The target is an Ada metal-binding domain-containing protein from Pseudomonas, possibly a single domain of it. The binder, a nanobody, meets a site made mostly of loops, with some helix.

Target sequence: MNIQTALLPPHAEMVRAMLERDTAYEGVFFTAVKTTGIFCRPSCTARKPKPENVEFFAHADDCLSAGYRACLRCKPLDAAAIAPDWVQR

Starting nanobody: QVQLVESGGGLVQAGGSLRLSCAASGITLNNALMGWYRQAPGKERELVAGIIKGSSIAYYADSVKGRFTISRDNAKNTVYLQMNSLKPEDTAVYYCAAGVSPYSSSDYWGQGTQVTVSS

Modelled complex:
């Protein structure tokens, strides 16, 4: 069963969404940074990686299986932790 | 029990149109990341279109952009794919898929509907 990439947007759209921190793509993909070994939400407020240093995954467990660890800033394993307070409240 | 049932496939001449439907039970589609995929004989399954949960934001493969439109009818718990200006290379089995968890690869799939575009 090779369906992890099945729901991923086109690569260019994921690059745009990452660079713009587009919250509409929350839960759609994760950004794994090859140089640090950390994966993030598209909306992560940390410094944006260069696109050539990134790979994209549809699910967090795919990131973990590939050897990446969760970003402590955006906490991609916790869907509620990163949501803007004004949106949640 | 989650079920996704595709319908609307068939034989159509190039330049024609078809509308595919994916009716869901056991999940609320507005809470899922929904997509259409296709697989032609001897080729890998590929993304056609996706629609982001809770919104009307959609994304498309380059090969169908401008010709295909994905939409969701929450009252009918159904996702549609309007396919216009069909080409013989659009011939494939079309699958509906639902992603309900960003954490695991436990996605749901329909059984597929055949679309055949004759020249």
């Amino acid at each position: 069963m090779n369906i992890q990439t099945a729901l991923l947007p086109p690569h260019a759209e994921m690059v745009r969404a990452m660079l713009e921190r587009d919250t509409a793509y929350e839960g759609v993909f994760f950004t794994a940074v090859k140089t640090t070994g950390i994966f993030c939400r598209p909306s992560c407020t940390a410094r944006k990686p260069k696109p050539e240093n990134v790979e994209f995954f549809a699910h967090a467990d795919d990131c973990l299986s590939a050897g990446y660890r969760a970003c402590l800033r955006c906490k991609p394993l916790d869907a509620a932790a990163i949501a803007p307070d004004w949106v949640q409240r | 029990q989650v079920q996704l049932v595709e319908s609307g496939g068939g034989l159509v001449q190039a330049g024609g149109s078809l509308r595919l439907s994916c009716a869901a039970s056991g999940i609320t589609l507005n809470n899922a990341l929904m997509g259409w995929y296709r697989q032609a004989p001897g080729k890998e399954r590929e993304l056609v279109a996706g629609i982001i949960k809770g919104s009307s934001i959609a994304y498309y493969a380059d090969s169908v952009k401008g010709r295909f439109t994905i939409s969701r009818d929450n009252a009918k718990n159904t996702v549609y794919l309007q396919m216009n200006s069909l080409k013989p290379e659009d011939t494939a089995v079309y699958y509906c898929a639902a992603g309900v968890s960003p954490y695991s690869s436990s996605d749901y799939w329909g059984q597929g509907t055949q679309v055949t575009v004759s020249s």

Numbering runs sequentially along each chain, without an antibody scheme. Every structure, gain, loss and tie here is a computational estimate, not a measurement. Edits are always to the binder, and each variant is compared with the parent sequence, the best design so far.

## Variant 1

How do P102→N, S104→A and D107→K, all in CDR3, affect the starting design?

Prediction: The variant comes out behind, with no reliable placement on the target. In the parent, P102 rests against target G27 and F30, while S104 and D107 hydrogen-bond to target H59. Losing proline's rigidity and nonpolar surface may contribute.

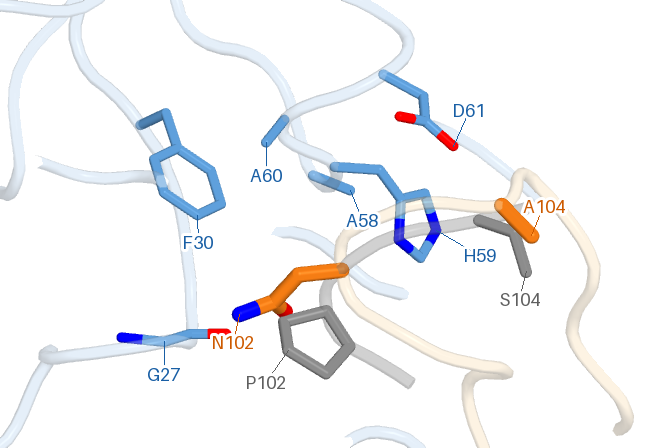
P102→N and S104→A near target G27, F30 and H59, with old side chains gray, new ones orange and target residues blue. The close-ups each come from a single predicted structure, whose polar contacts are dashed; a bond that most other predictions lack is treated as absent in the text.

## Variant 2

What follows from G54→N in CDR2 with V100→I and S101→N in CDR3?

Prediction: It comes out level, and the parent stays. The larger I100 reaches target W86, but N54 finds no lasting partner and N101 only grazes target H59. Framework contacts with target A6 disappear, perhaps offsetting the gains.

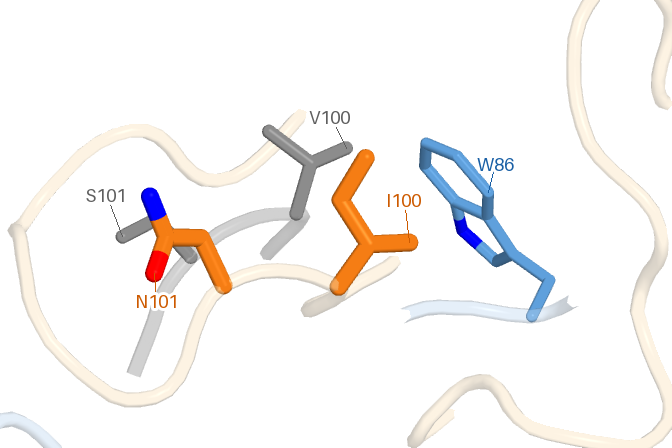
S101→N and V100→I beside target W86.

## Variant 3

How do I52→S and I57→L in CDR2 fare with Y103→R in CDR3?

Prediction: This combination falls behind, and its docking is uncertain. Serine probably cannot fill I52's place against target A24, Y25 and V28. Arginine puts a charge where Y103 lay against nonpolar target L77 and A79.

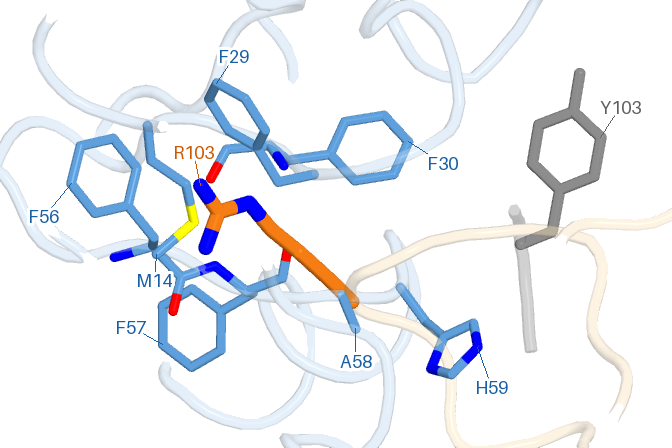
Y103→R, overlaid on the parent's pose, with target F30, A58 and H59.

## Variant 4

What happens with I52→L in CDR2 plus G99→R and S105→K in CDR3?

Prediction: The variant comes out far ahead and becomes the parent sequence. G99 only brushed target L7, whereas R99 hydrogen-bonds to the backbone of target A6, G27 and V28 and lies against A58 and H59. Arginine's reach and multiple donors suit exposed carbonyls, making it the likeliest contributor. L52 keeps isoleucine's partners, while K105 gives up serine's bond to target D62.

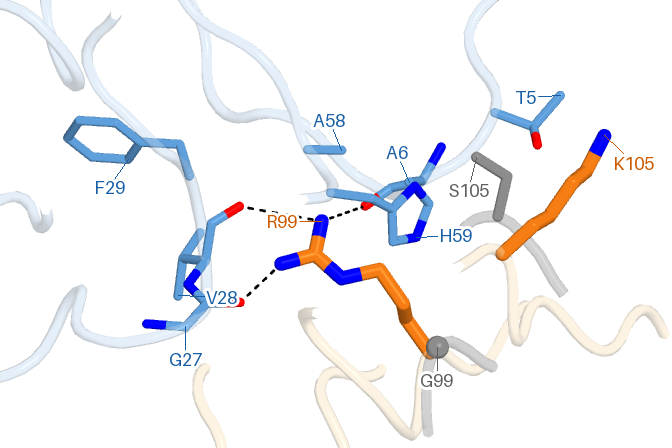
G99→R and S105→K among target A6, G27, V28 and H59.

## Variant 5

Where do Y59→F in CDR2 and R99→D and K105→R in CDR3 leave the design?

Prediction: They leave it behind the parent. Short, acidic D99 cannot donate arginine's backbone bonds and holds only target H59. F59 loses the hydroxyl bond to target L7. R105 gains a bond to target Q4, apparently too little compensation.

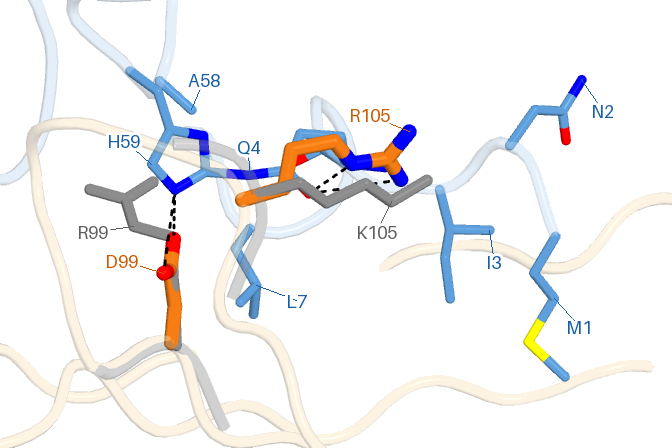
R99→D and K105→R with target Q4, L7 and H59.

## Variant 6

What do the CDR3 edits R99→K, P102→F and Y103→I do?

Prediction: They put the variant far behind. K99 bonds to the backbone of target G27, V28 and A58 but misses A6. I103 loses tyrosine's hold on target A79, though F102 adds target I82. Much of the interface survives, so the contacts only partly explain so large a drop.

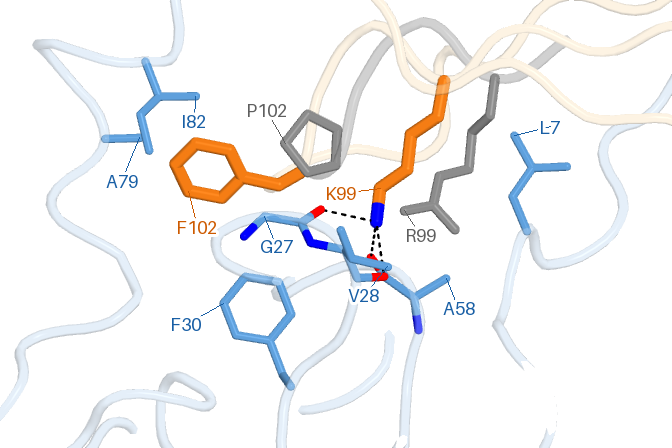
R99→K and P102→F near target G27, V28, F30 and I82.

## Variant 7

How does L33→W in CDR1 work alongside I57→W in CDR2 and R99→T in CDR3?

Prediction: Far behind is where this variant lands, without a dependable pose. Threonine is presumably too short for R99's backbone bonds, and tryptophan may crowd the spot where L33 meets target L7.

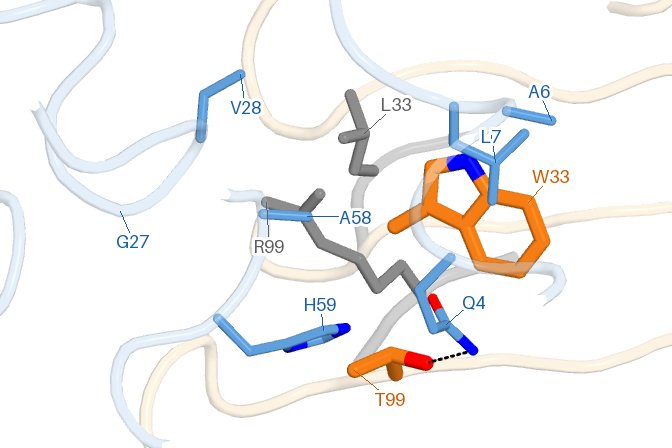
R99→T and L33→W with target A6, L7 and V28.

## Variant 8

What comes of M34→A in CDR1, L52→I in CDR2 and S104→Q in CDR3?

Prediction: The variant comes out ahead, and all three edits carry forward. The contacts do not show why. I52 covers target A24, Y25 and V28 as leucine did, while binder positions 34 and 104 remain at the fringe.

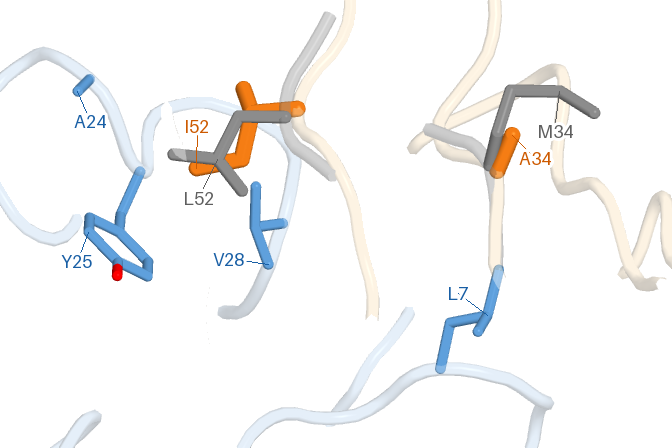
L52→I and M34→A with target L7, A24, Y25 and V28.

## Variant 9

How does the design respond to Y59→I in CDR2 with A97→N and Y103→K in CDR3?

Prediction: It drops far behind, and no trustworthy complex emerges. The edits remove the rings lying against target P9, P10 and L77, and put a polar amide where A97 touched target L7. Each change could disrupt nonpolar packing.

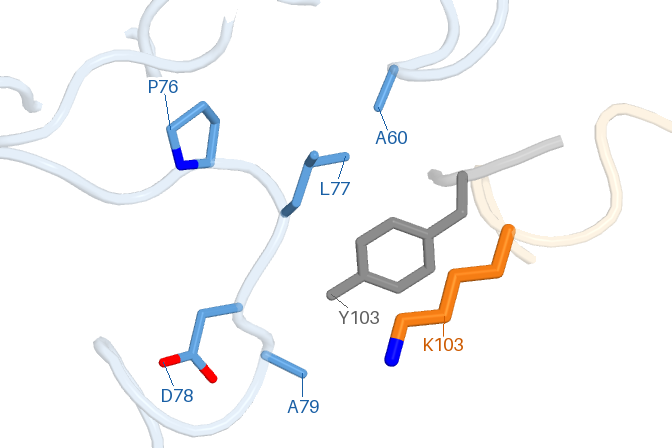
Y103→K, overlaid on the parent's pose, near target L77 and A79.

## Variant 10

What about N31→G and A34→N in CDR1 with Q104→S in CDR3?

Prediction: The result trails the parent. Residue 104 regains a backbone hydrogen bond to target H59, but binder Y103 loses its bond to target D61 while making new contacts. The CDR1 positions hardly engage the target, and the cause remains unclear.

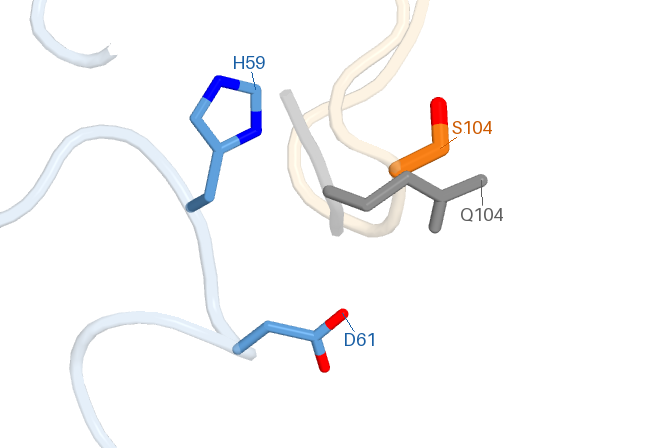
Q104→S beside target H59 and D61.

## Variant 11

What is the effect of K53→R and I57→K in CDR2 with D107→L in CDR3?

Prediction: This set comes out ahead and forms the next parent sequence. K53 had no stable partner, but R53 bonds to the backbone of target E26 and I82 and leans on W86. Formerly marginal, position 57 now forms a salt bridge with target D22 and lies along A24 and Y25, despite the like charge of target R16 nearby. L107 stays peripheral, so CDR2 plausibly supplies the gain.

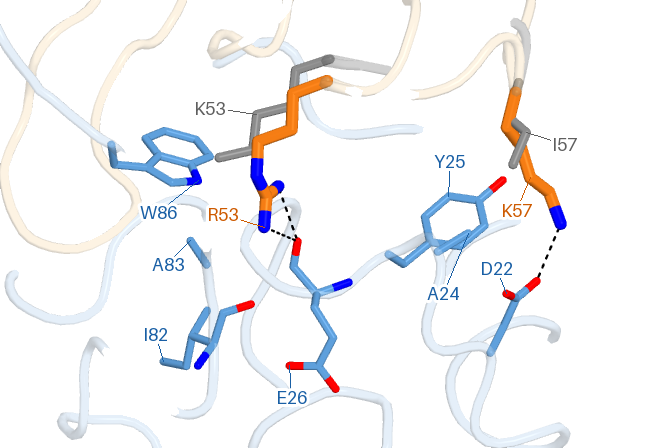
I57→K and K53→R with target D22, Y25, E26, I82 and W86.

## Variant 12

How do R53→H in CDR2 and A97→M and A98→F in CDR3 compare?

Prediction: They finish far behind. The shorter H53 loses arginine's backbone bonds and its contact with target W86. M97 only skims target L7, and F98 finds no consistent partner. Their bulk may distort the loop's base, since binder R99 also loses bonds to target A6 and H59.

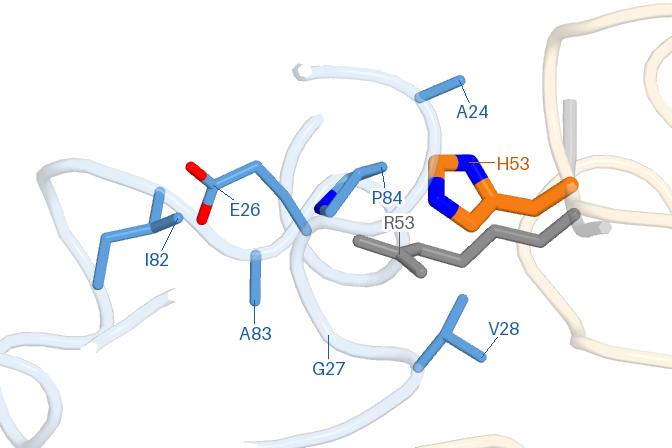
R53→H near target E26, I82 and P84.

## Variant 13

What results from V100→R, S101→R and K105→S in CDR3?

Prediction: The parent stays ahead. R100 remains marginal near target W86, and R101 adds a bond to target H59 only through its backbone. S105 gives up lysine's packing against that histidine, and binder Y103 slips off target A79. Arginine seems to offer little where its side chain lacks partners.

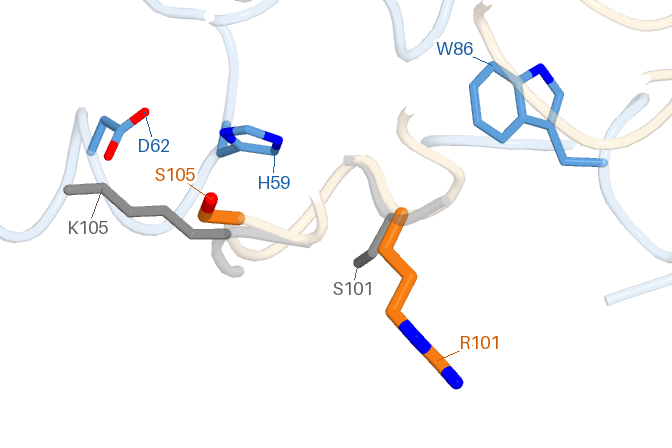
S101→R and K105→S with target H59, D62 and W86.

## Variant 14

How does Y59→L in CDR2 combine with R99→K and L107→F in CDR3?

Prediction: The variant ends up far behind, its position on the target unresolved. Leucine lacks Y59's flat face for target L8, P9 and P10. Lysine keeps R99's charge, but its compact tip may span the target backbone less well.

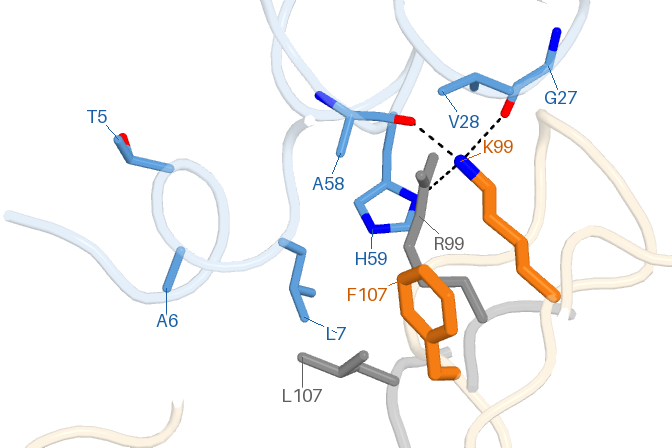
R99→K and L107→F near target A6, L7, G27 and H59.

## Variant 15

What changes with P102→L, Y103→F and L107→Y in CDR3?

Prediction: These edits come out behind. L102 loses proline's contacts with target F30 and W86 and the backbone bond to A60. F103 keeps only target I82, losing D61, L77 and A79. Y107 newly rests on target A6 and bonds to H59, which apparently cannot make up for the loosened loop tip.

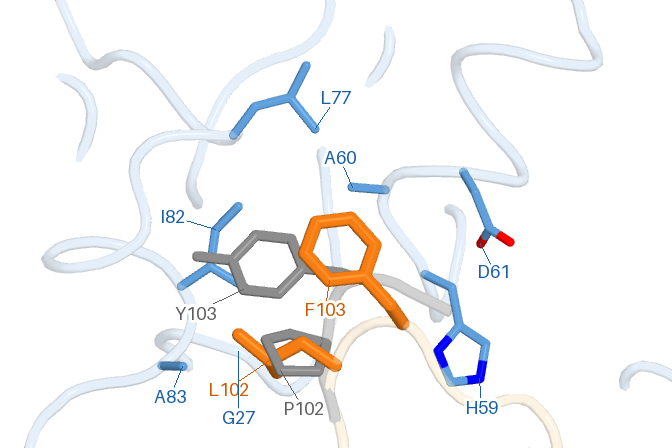
Y103→F and P102→L among target G27, A60, L77 and I82.

## Variant 16

Where does Y59→F in CDR2 lead when joined by S106→E and L107→Y in CDR3?

Prediction: The variant roughly ties, so the parent is kept. F59 loses the bond to target L7 but still covers L8, P9 and P10, suggesting that the ring matters more than its hydroxyl. However, Y107's new contacts with target A6 and H59 could mask a cost. E106 sits at the interface's edge.

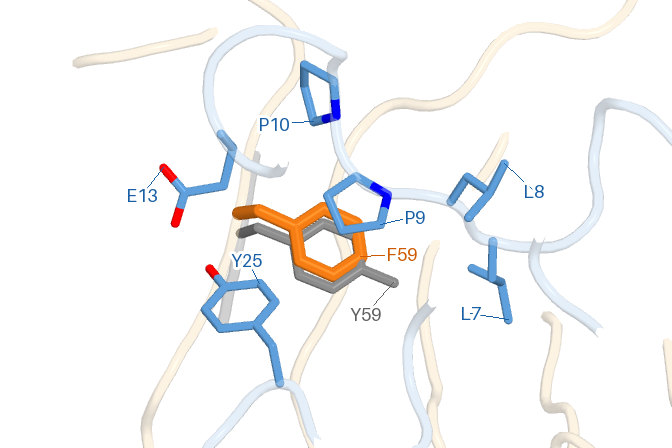
Y59→F beside target L7, L8, P9 and P10.

## What the predictions favor

The best design is variant 11, which carries M34→A, K53→R, I57→K, G99→R, S104→Q, S105→K and D107→L. It comes out far ahead of the start, with a moderately confident predicted interface.

Final nanobody: QVQLVESGGGLVQAGGSLRLSCAASGITLNNALAGWYRQAPGKERELVAGIIRGSSKAYYADSVKGRFTISRDNAKNTVYLQMNSLKPEDTAVYYCAARVSPYQKSLYWGQGTQVTVSS

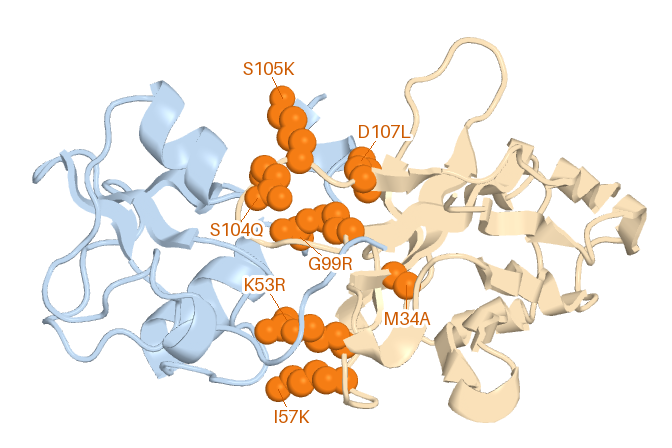
The final complex, with the target pale blue, the binder pale orange and side chains changed from the start as orange spheres.

Edits came in groups, so individual preferences are inferences. The predictions favor long hydrogen-bond donors facing exposed target backbone: binder R99 at target A6, G27, V28 and A58, and binder R53 at target E26 and I82. Binder K57 suits the acidic target D22.

They also favor close-fitting nonpolar surfaces. Binder position 52 takes isoleucine or leucine against target A24, Y25 and V28, and position 59 an aromatic ring against target P9 and P10. Binder L33, Y37 and A97 gather around target L7. At the CDR3 tip, P102 fits target F30 and W86, and Y103 fits target L77, A79 and I82.

The changes to avoid are replacing binder R99, P102 or Y103, even conservatively, shortening R53, removing the ring at 59, and adding bulk at 33, 97 or 98. Every variant containing one of these comes out behind in the prediction.